Side-chain replacements in a nanobody against a MarR family regulator

The target is a MarR family winged helix-turn-helix transcriptional regulator from Streptomyces.

Target sequence: MEPGGLAAEWRPRFLRISQAMRRDTQGLAVTITQGAVLSLLRGGPRSVGELARAEGIRPPSMTQIINRMVELGWVARSGPAVRGSHVEITELGNKVWADVTRERVALLAERMDALSDGDRRTLRAALPVLDKLFGPPIS

Starting nanobody, numbered sequentially along the chain: QVQLQESGGGLVQAGGSLRLSCAASGSDLKDAYMGWYRQAPGKQREFVAISSDKSRLYAGSVKGRFTISRDNAKNTVYLQMNSLEPEDTAVYYCNVYVKLKQYWGQGTQVTVSA

Backbone model:
Amino acid sequence: MEPGGLAAEWRPRFLRISQAMRRDTQGLAVTITQGAVLSLLRGGPRSVGELARAEGIRPPSMTQIINRMVELGWVARSGPAVRGSHVEITELGNKVWADVTRERVALLAERMDALSDGDRRTLRAALPVLDKLFGPPIS
Amino acid sequence: QVQLQESGGGLVQAGGSLRLSCAASGSDLKDAYMGWYRQAPGKQREFVAISSDKSRLYAGSVKGRFTISRDNAKNTVYLQMNSLEPEDTAVYYCNVYVKLKQYWGQGTQVTVSA
Repeated sequence: MEPGGLAAEWRPRFLRISQAMRRDTQGLAVTITQGAVLSLLRGGPRSVGELARAEGIRPPSMTQIINRMVELGWVARSGPAVRGSHVEITELGNKVWADVTRERVALLAERMDALSDGDRRTLRAALPVLDKLFGPPIS
Repeated sequence: QVQLQESGGGLVQAGGSLRLSCAASGSDLKDAYMGWYRQAPGKQREFVAISSDKSRLYAGSVKGRFTISRDNAKNTVYLQMNSLEPEDTAVYYCNVYVKLKQYWGQGTQVTVSA
């Protein structure tokens, strides 16, 4: 099977997955980007530039997101305020991250309830392949 | 549902102190974070302080001047505000955070005159 043919089959499914995840998390107190930032900061402090690159958005946009998350108490800036200093997750931010993660896992588990044990094994076997395609998972 | 009632606001001169309190009623408060946010005119609501059973978190601008405390038997959170500055002038809102839900009081005005 040629890679181009598999990619053509994958693209519409990826769009469906993206729509489903966005719809499932719509209305939560945490936006998708805010949740992703919290996830990245679980691995330690990062600069706004690093966060912007990881999320594929421009630095001024990430600055506004971080400023809002500081106002919410989910993150704090470390070091001098005038430098592009590091952002770190707070204890409240960790709690928010855990709650969002739990909710998203529960929603996905709900979708998986309709699958057979065989289907679930197939999905599990696919996980290393996804890591090859996209890199290691984000916690 | 959670219902919140703030009290303790008022007018105070710079350098003075106020103590805010907020009584919560409702279900599922065991794992709640309880605390305070504030909103100055023309600004977004911002974090001031929040407490869980085990920890306290403060905004940098109030650290060392404000102290949050909590009476779990009464489901009440307090904010002791010392060394008040005109920049602390705002409506202070009690907040309860539980499992991605936030509950807000109606707010109490704090005004710090020069």

Every structure and every effect on binding described here comes from computational prediction, not from laboratory measurement.

The first variant makes the replacements S55D, Y97H and V98L in the starting binder, which serves as the initial baseline. S55 hydrogen-bonds to target E91, Y97 lies against target L92 and V96 and hydrogen-bonds to target D99, and V98 has no steady partner. Relative to the baseline, this variant is predicted to bind far worse. No reliable bound structure emerges, so the loss cannot be traced to particular contacts, and the replacements are discarded.

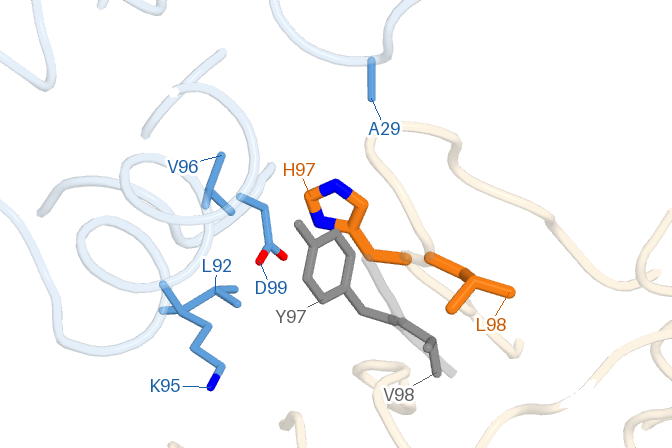
Binder Y97H and V98L near target A29, L92, K95, V96 and D99, with old side chains gray, new ones orange and target residues blue. Only one of the repeated predictions is pictured each time, with dashes for its possible hydrogen bonds; the text follows the consensus of the predictions, so the two can differ.

The next variant combines Y33P, Y97F and L100F. Y33, in CDR1, rests on target L92 and K95; in CDR3, Y97 bonds to target D99 and L100 touches target D99 and V100. With these in place, the binder is predicted to underperform the baseline by a wide margin, and its position on the target becomes uncertain. Proline removes an aromatic ring and constrains the backbone, while phenylalanine lacks the hydroxyl of Y97. Either could contribute.

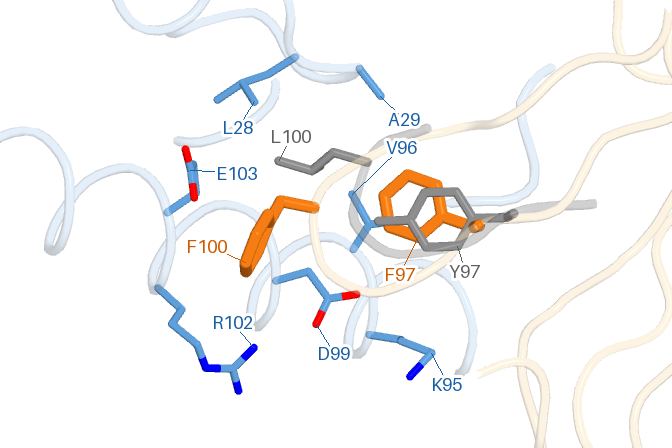
Binder L100F and Y97F near target L28, A29, V96, D99 and E103.

Y33A, I50V and L100W alter two of the same positions along with I50, which contacts target L92. They are expected to make a much looser binder than the baseline, again without a dependable bound structure. This variant and the preceding one both lose the ring at 33, a plausible common cause, although both also enlarge residue 100. The starting design stays.

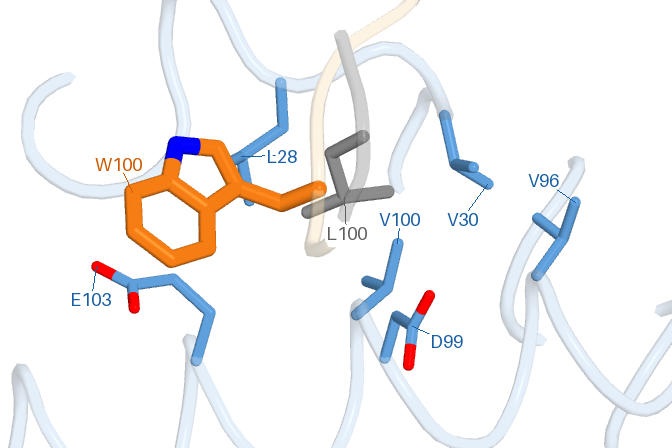
Binder L100W among target L28, V30, V96, D99, V100 and E103.

Now consider S52K, L57F and Q102M. S52 only grazes target E91, L57 leans on target T90, and Q102 makes no lasting contact. The predicted call is better, and this variant becomes the baseline. K52 lies along target K95 and forms a salt bridge with target D99, F57 covers target E91, L92 and K95, and M102 reaches target L72. The binder also shifts, so that Y33 takes over from Y97 the hydrogen bond to target D99. Charge pairing and added nonpolar contact may both help, but their shares cannot be separated.

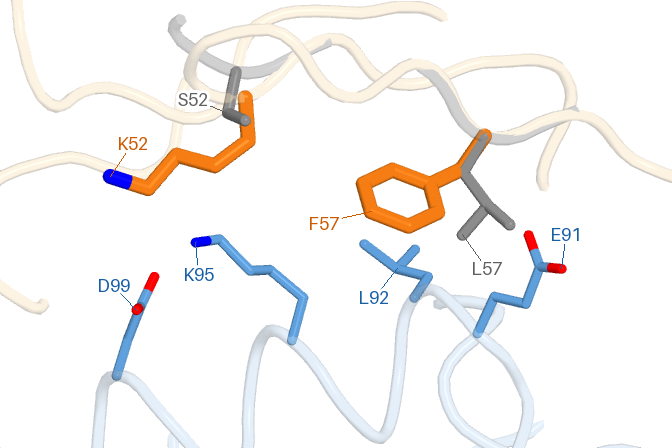
Binder L57F and S52K beside target E91, L92, K95 and D99, with the old binder laid onto the new pose.

S55D, L100M and K101R follow. S55 now has no steady partner, L100 touches target L28 and E103 and shares a backbone hydrogen bond with target A29, and K101 skims target G27 and A29. The target is predicted to be engaged better than by the baseline, and all three replacements are carried forward. D55 forms a salt bridge with target K95, R101 hydrogen-bonds to the backbone of target G27, and M100 keeps the leucine's contacts. The new polar links may account for the gain. S55D also belonged to the first variant, a reminder that a group's result need not apply to each member.

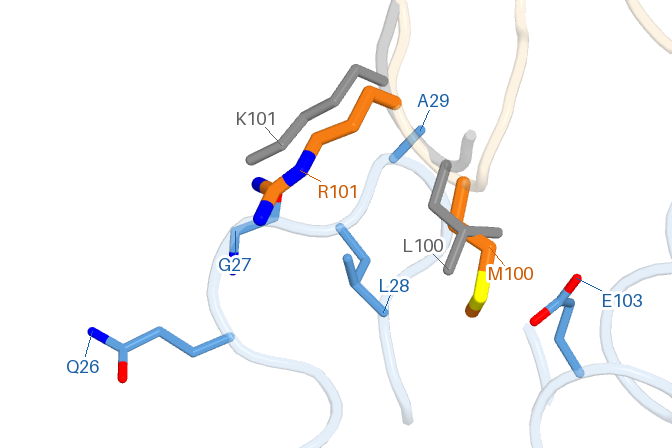
Binder L100M and K101R near target Q26, G27, L28, A29 and E103.

Another variant carries K52T, F57V and M100L. K52 and F57 both lie against target K95, F57 also covers target E91 and L92, and M100 meets target L28 and E103. Relative to the baseline, the variant is predicted to bind worse and is set aside. T52 still touches target K95 and L100 adds target D99 and V100, but V57 no longer reaches target L92, and binder Y33 loses its packing against target L92 and V96. Thinner coverage of this helix is a reasonable explanation.

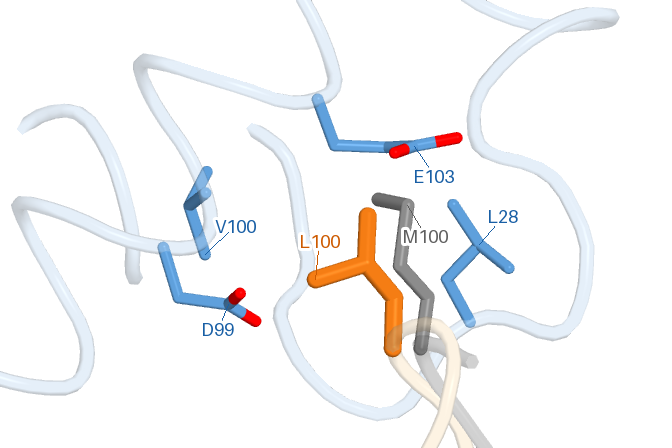
Binder M100L beside target L28, D99, V100 and E103.

I50Y, D53T and F57I all fall in CDR2, where I50 touches target L92, D53 forms a salt bridge with target K95, and F57 contacts both. With them in place, the modelled binder appears to underperform the baseline, which is retained. Y50 and I57 keep their predecessors' partners, but T53 loses contact, and binder Y33 again gives up target L92 and V96. The bulkier residue 50 may disturb Y33, and the missing charge may add to the cost.

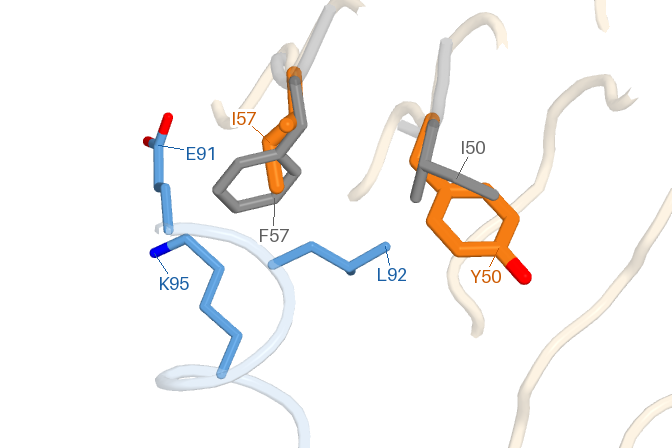
Binder F57I and I50Y beside target E91, L92 and K95.

The pair I50M and Y97M changes residues that rest on target L92 and A29, respectively. It is predicted to make a tighter binder than the baseline, and both replacements are adopted. Each methionine keeps the same partner, while binder M100 trades target L28 for target D99. Flexible nonpolar chains may fit these sites more easily, but the contacts alone do not explain the gain.

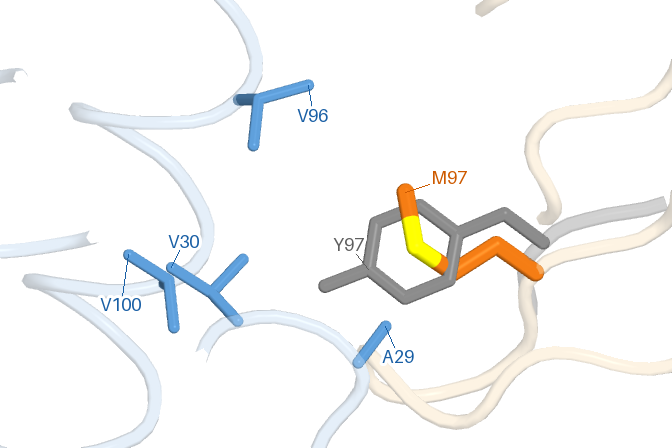
Binder Y97M near target A29, V30, V96 and V100.

Next come K52S and F57I. In this baseline K52 lies on target K95 and pairs with target D99, while F57 spans target E91, L92 and K95. The predicted call is worse, so neither is kept. S52 makes no steady contact, I57 loses target K95, and the salt bridge from binder D53 to that lysine disappears. Serine is short and uncharged, which probably leaves it unable to do the work of K52.

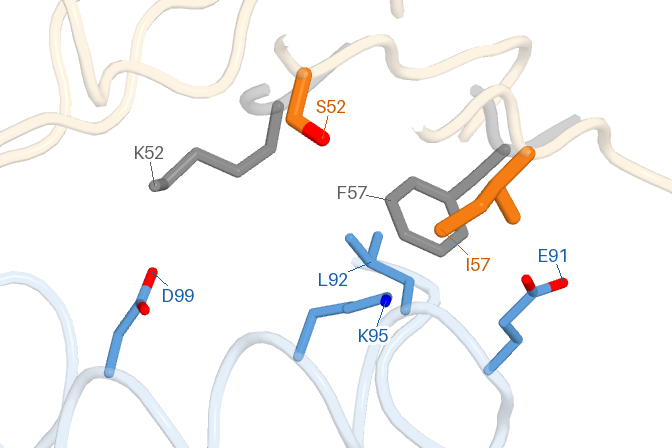
Binder F57I and K52S beside target E91, L92, K95 and D99.

M50I, K52Y and R101K are tested together. M50 touches target L92, K52 pairs with target D99, and R101 bonds to the backbone of target Q26 while lying over target G27 and L28. The target is expected to be engaged worse than by the baseline, which stands. I50 keeps target L92, Y52 offers target D99 a hydrogen bond in place of a salt bridge, and K101 retains only target L28. Binder D53 also loses target K95. Weaker charge pairing is a possible cause.

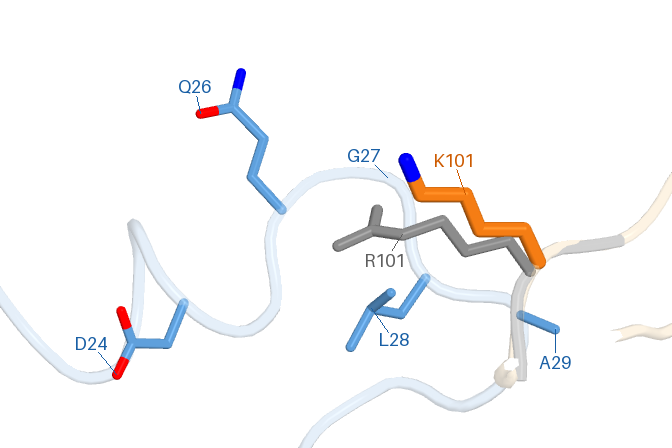
Binder R101K near target D24, Q26, G27, L28 and A29.

D55V and F57H replace residues that both meet target K95, the aspartate through a salt bridge and the ring through packing. Relative to the baseline, the variant is expected to bind about the same, and it is not adopted. V55 has no steady partner, and H57 touches only target E91 and L92. The contacts from these positions to target K95 thus seem dispensable, perhaps because binder Y33, K52 and D53 still engage it.

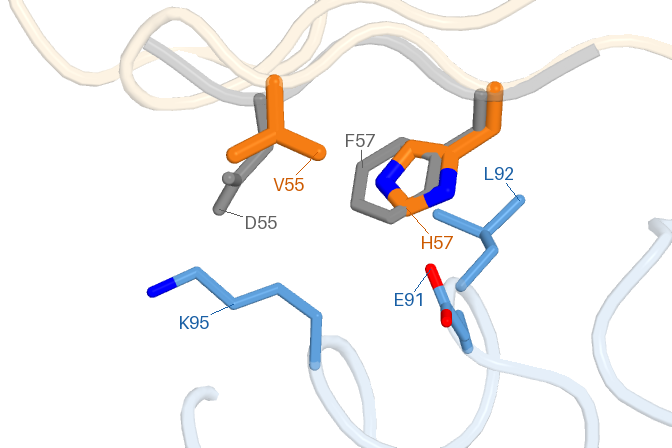
Binder F57H and D55V beside target E91, L92 and K95.

The following variant contains Y33H and D53Y. Y33 lies across target L92, K95, V96 and D99, hydrogen-bonding to that aspartate and to the helix backbone, and D53 pairs with target K95. With these replacements, the binder is predicted to fall short of the baseline, and both are dropped. H33 keeps target K95 and the bond to target D99 but loses target L92 and V96, while Y53 finds no stable partner. The smaller, more polar histidine probably covers the nonpolar patch less well.

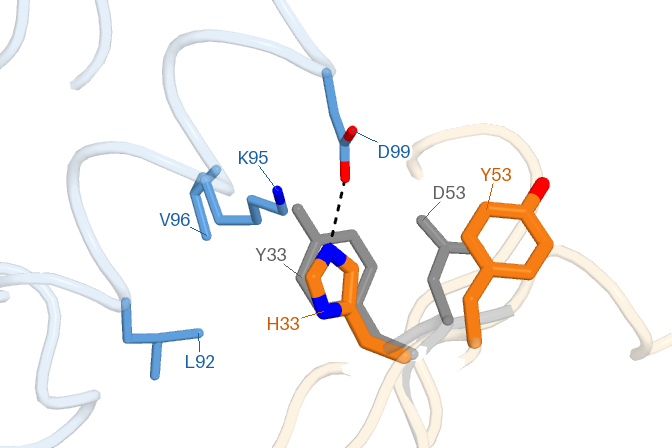
Binder Y33H and D53Y near target L92, K95, V96 and D99.

Take next M50I, K54E and M100L. M50 touches target L92, K54 has no regular partner, and M100 lies against target D99, V100 and E103. These are predicted to make the binder neither tighter nor looser, so the baseline is unchanged. I50 keeps its contact, E54 remains unengaged, and L100 exchanges target D99 for target L28 while preserving the backbone bond to target A29. Positions 50 and 100 appear to accept similarly sized nonpolar chains.

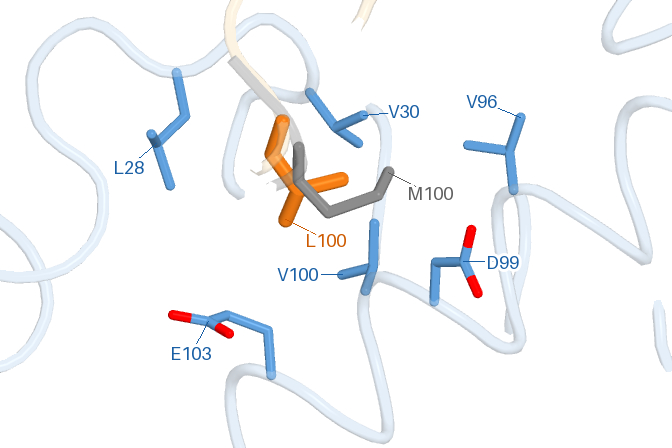
Binder M100L among target L28, V30, V96, D99, V100 and E103.

Y33F, F57I and R101Y alter the rings over target L92 and K95 and the arginine bonded to target Q26. The predicted call is no real difference, and the baseline stays. F33 keeps the tyrosine's packing without its hydrogen bonds, I57 touches target E91 and L92, and Y101 rests on target L28. Set beside Y33H, this suggests that the nonpolar ring matters more than the hydroxyl. F57I is tolerated here, as is loss of the binder's D53 salt bridge, so neither is a sure explanation for earlier declines.

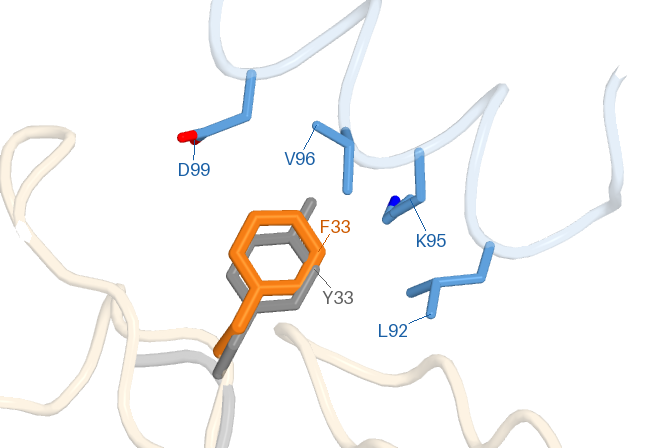
Binder Y33F beside target L92, K95, V96 and D99.

Y33E, K52R and F57Q change residues that all touch target K95, with Y33 and K52 also bonding to target D99. The target is predicted to be engaged far worse than by the baseline, and the variant is rejected. R52 keeps the salt bridge but approaches the positive target R102, while Q57 keeps the ring's partners and hydrogen-bonds to target E91. E33 loses the aromatic packing and brings a negative charge near target D99. Repulsion combined with lost packing probably explains the size of the drop.

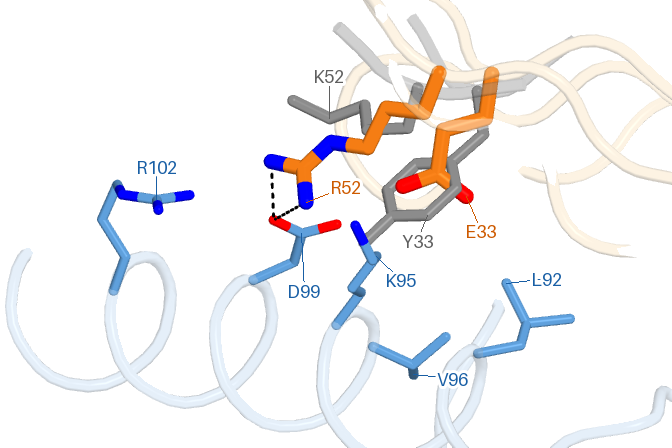
Binder Y33E and K52R near target L92, K95, V96, D99 and R102.

Another combination is M50Q, F57R and M97F. M50 and F57 share target L92, and M97 touches target A29. Relative to the baseline, this variant is predicted to bind far worse and is discarded. With no trustworthy bound structure, any reason is conjecture: polar chains at both 50 and 57 may suit the target's leucine poorly, or a rigid ring may fit badly at 97.

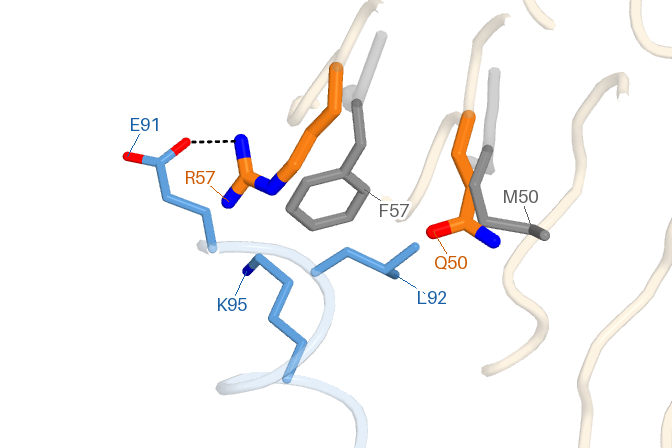
Binder F57R and M50Q near target E91, L92 and K95.

D55K, F57Y and M97L change the aspartate paired with target K95, the ring over target E91, L92 and K95, and the methionine on target A29. With these in place, the modelled binder appears to match the baseline, which is kept. Y57 preserves the ring's contacts, K55 only brushes target E91, and L97 scarcely reaches target A29. Tolerance of a charge reversal again suggests that the salt bridge from 55 is optional.

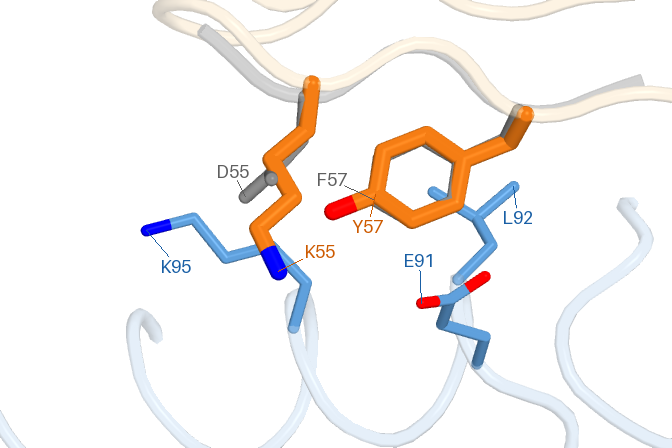
Binder F57Y and D55K beside target E91, L92 and K95.

The best design overall carries I50M, S52K, S55D, L57F, Y97M, L100M, K101R and Q102M. It is predicted to bind far better than the starting nanobody, with a confidently modelled interface.

Final sequence: QVQLQESGGGLVQAGGSLRLSCAASGSDLKDAYMGWYRQAPGKQREFVAMSKDKDRFYAGSVKGRFTISRDNAKNTVYLQMNSLEPEDTAVYYCNVMVKMRMYWGQGTQVTVSA

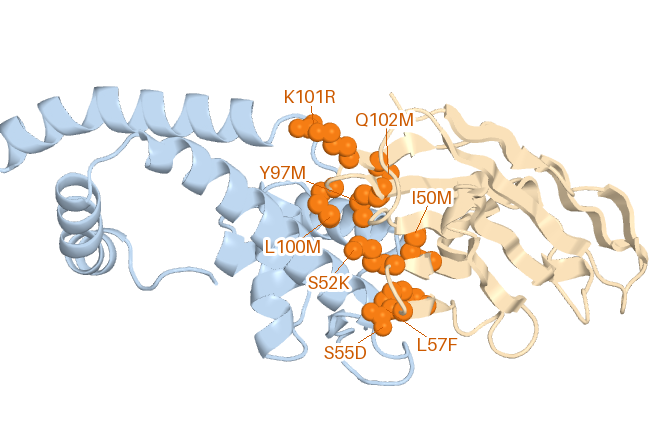
The final complex, with the target pale blue, the binder pale orange and side chains that differ from the start as orange spheres.

The predictions favor a binder that covers the target's helical face at L92, K95, V96 and D99. Because replacements always came in groups, each preference is an inference. The clearest are tyrosine or phenylalanine at binder position 33 and lysine at 52, within reach of target D99; every variant that gives up either fares worse. Methionine or isoleucine suits position 50, and phenylalanine or tyrosine at 57 gives broad coverage, although histidine and isoleucine can be tolerated. Binder aspartates at 53 and 55 complement target K95, with 55 readily exchanged.

In CDR3, the predictions favor methionine or leucine at 97 and 100, with R101 along the target's Q26 to L28 loop, though replaceable, and M102 against target A29 and L72. The binder's framework residues Y37, Q44 and F47 meet target E71 to G73, but were never varied. The changes to avoid are a small or acidic residue at binder position 33, an uncharged one at 52, and combinations that strip nonpolar cover from target L92 and V96.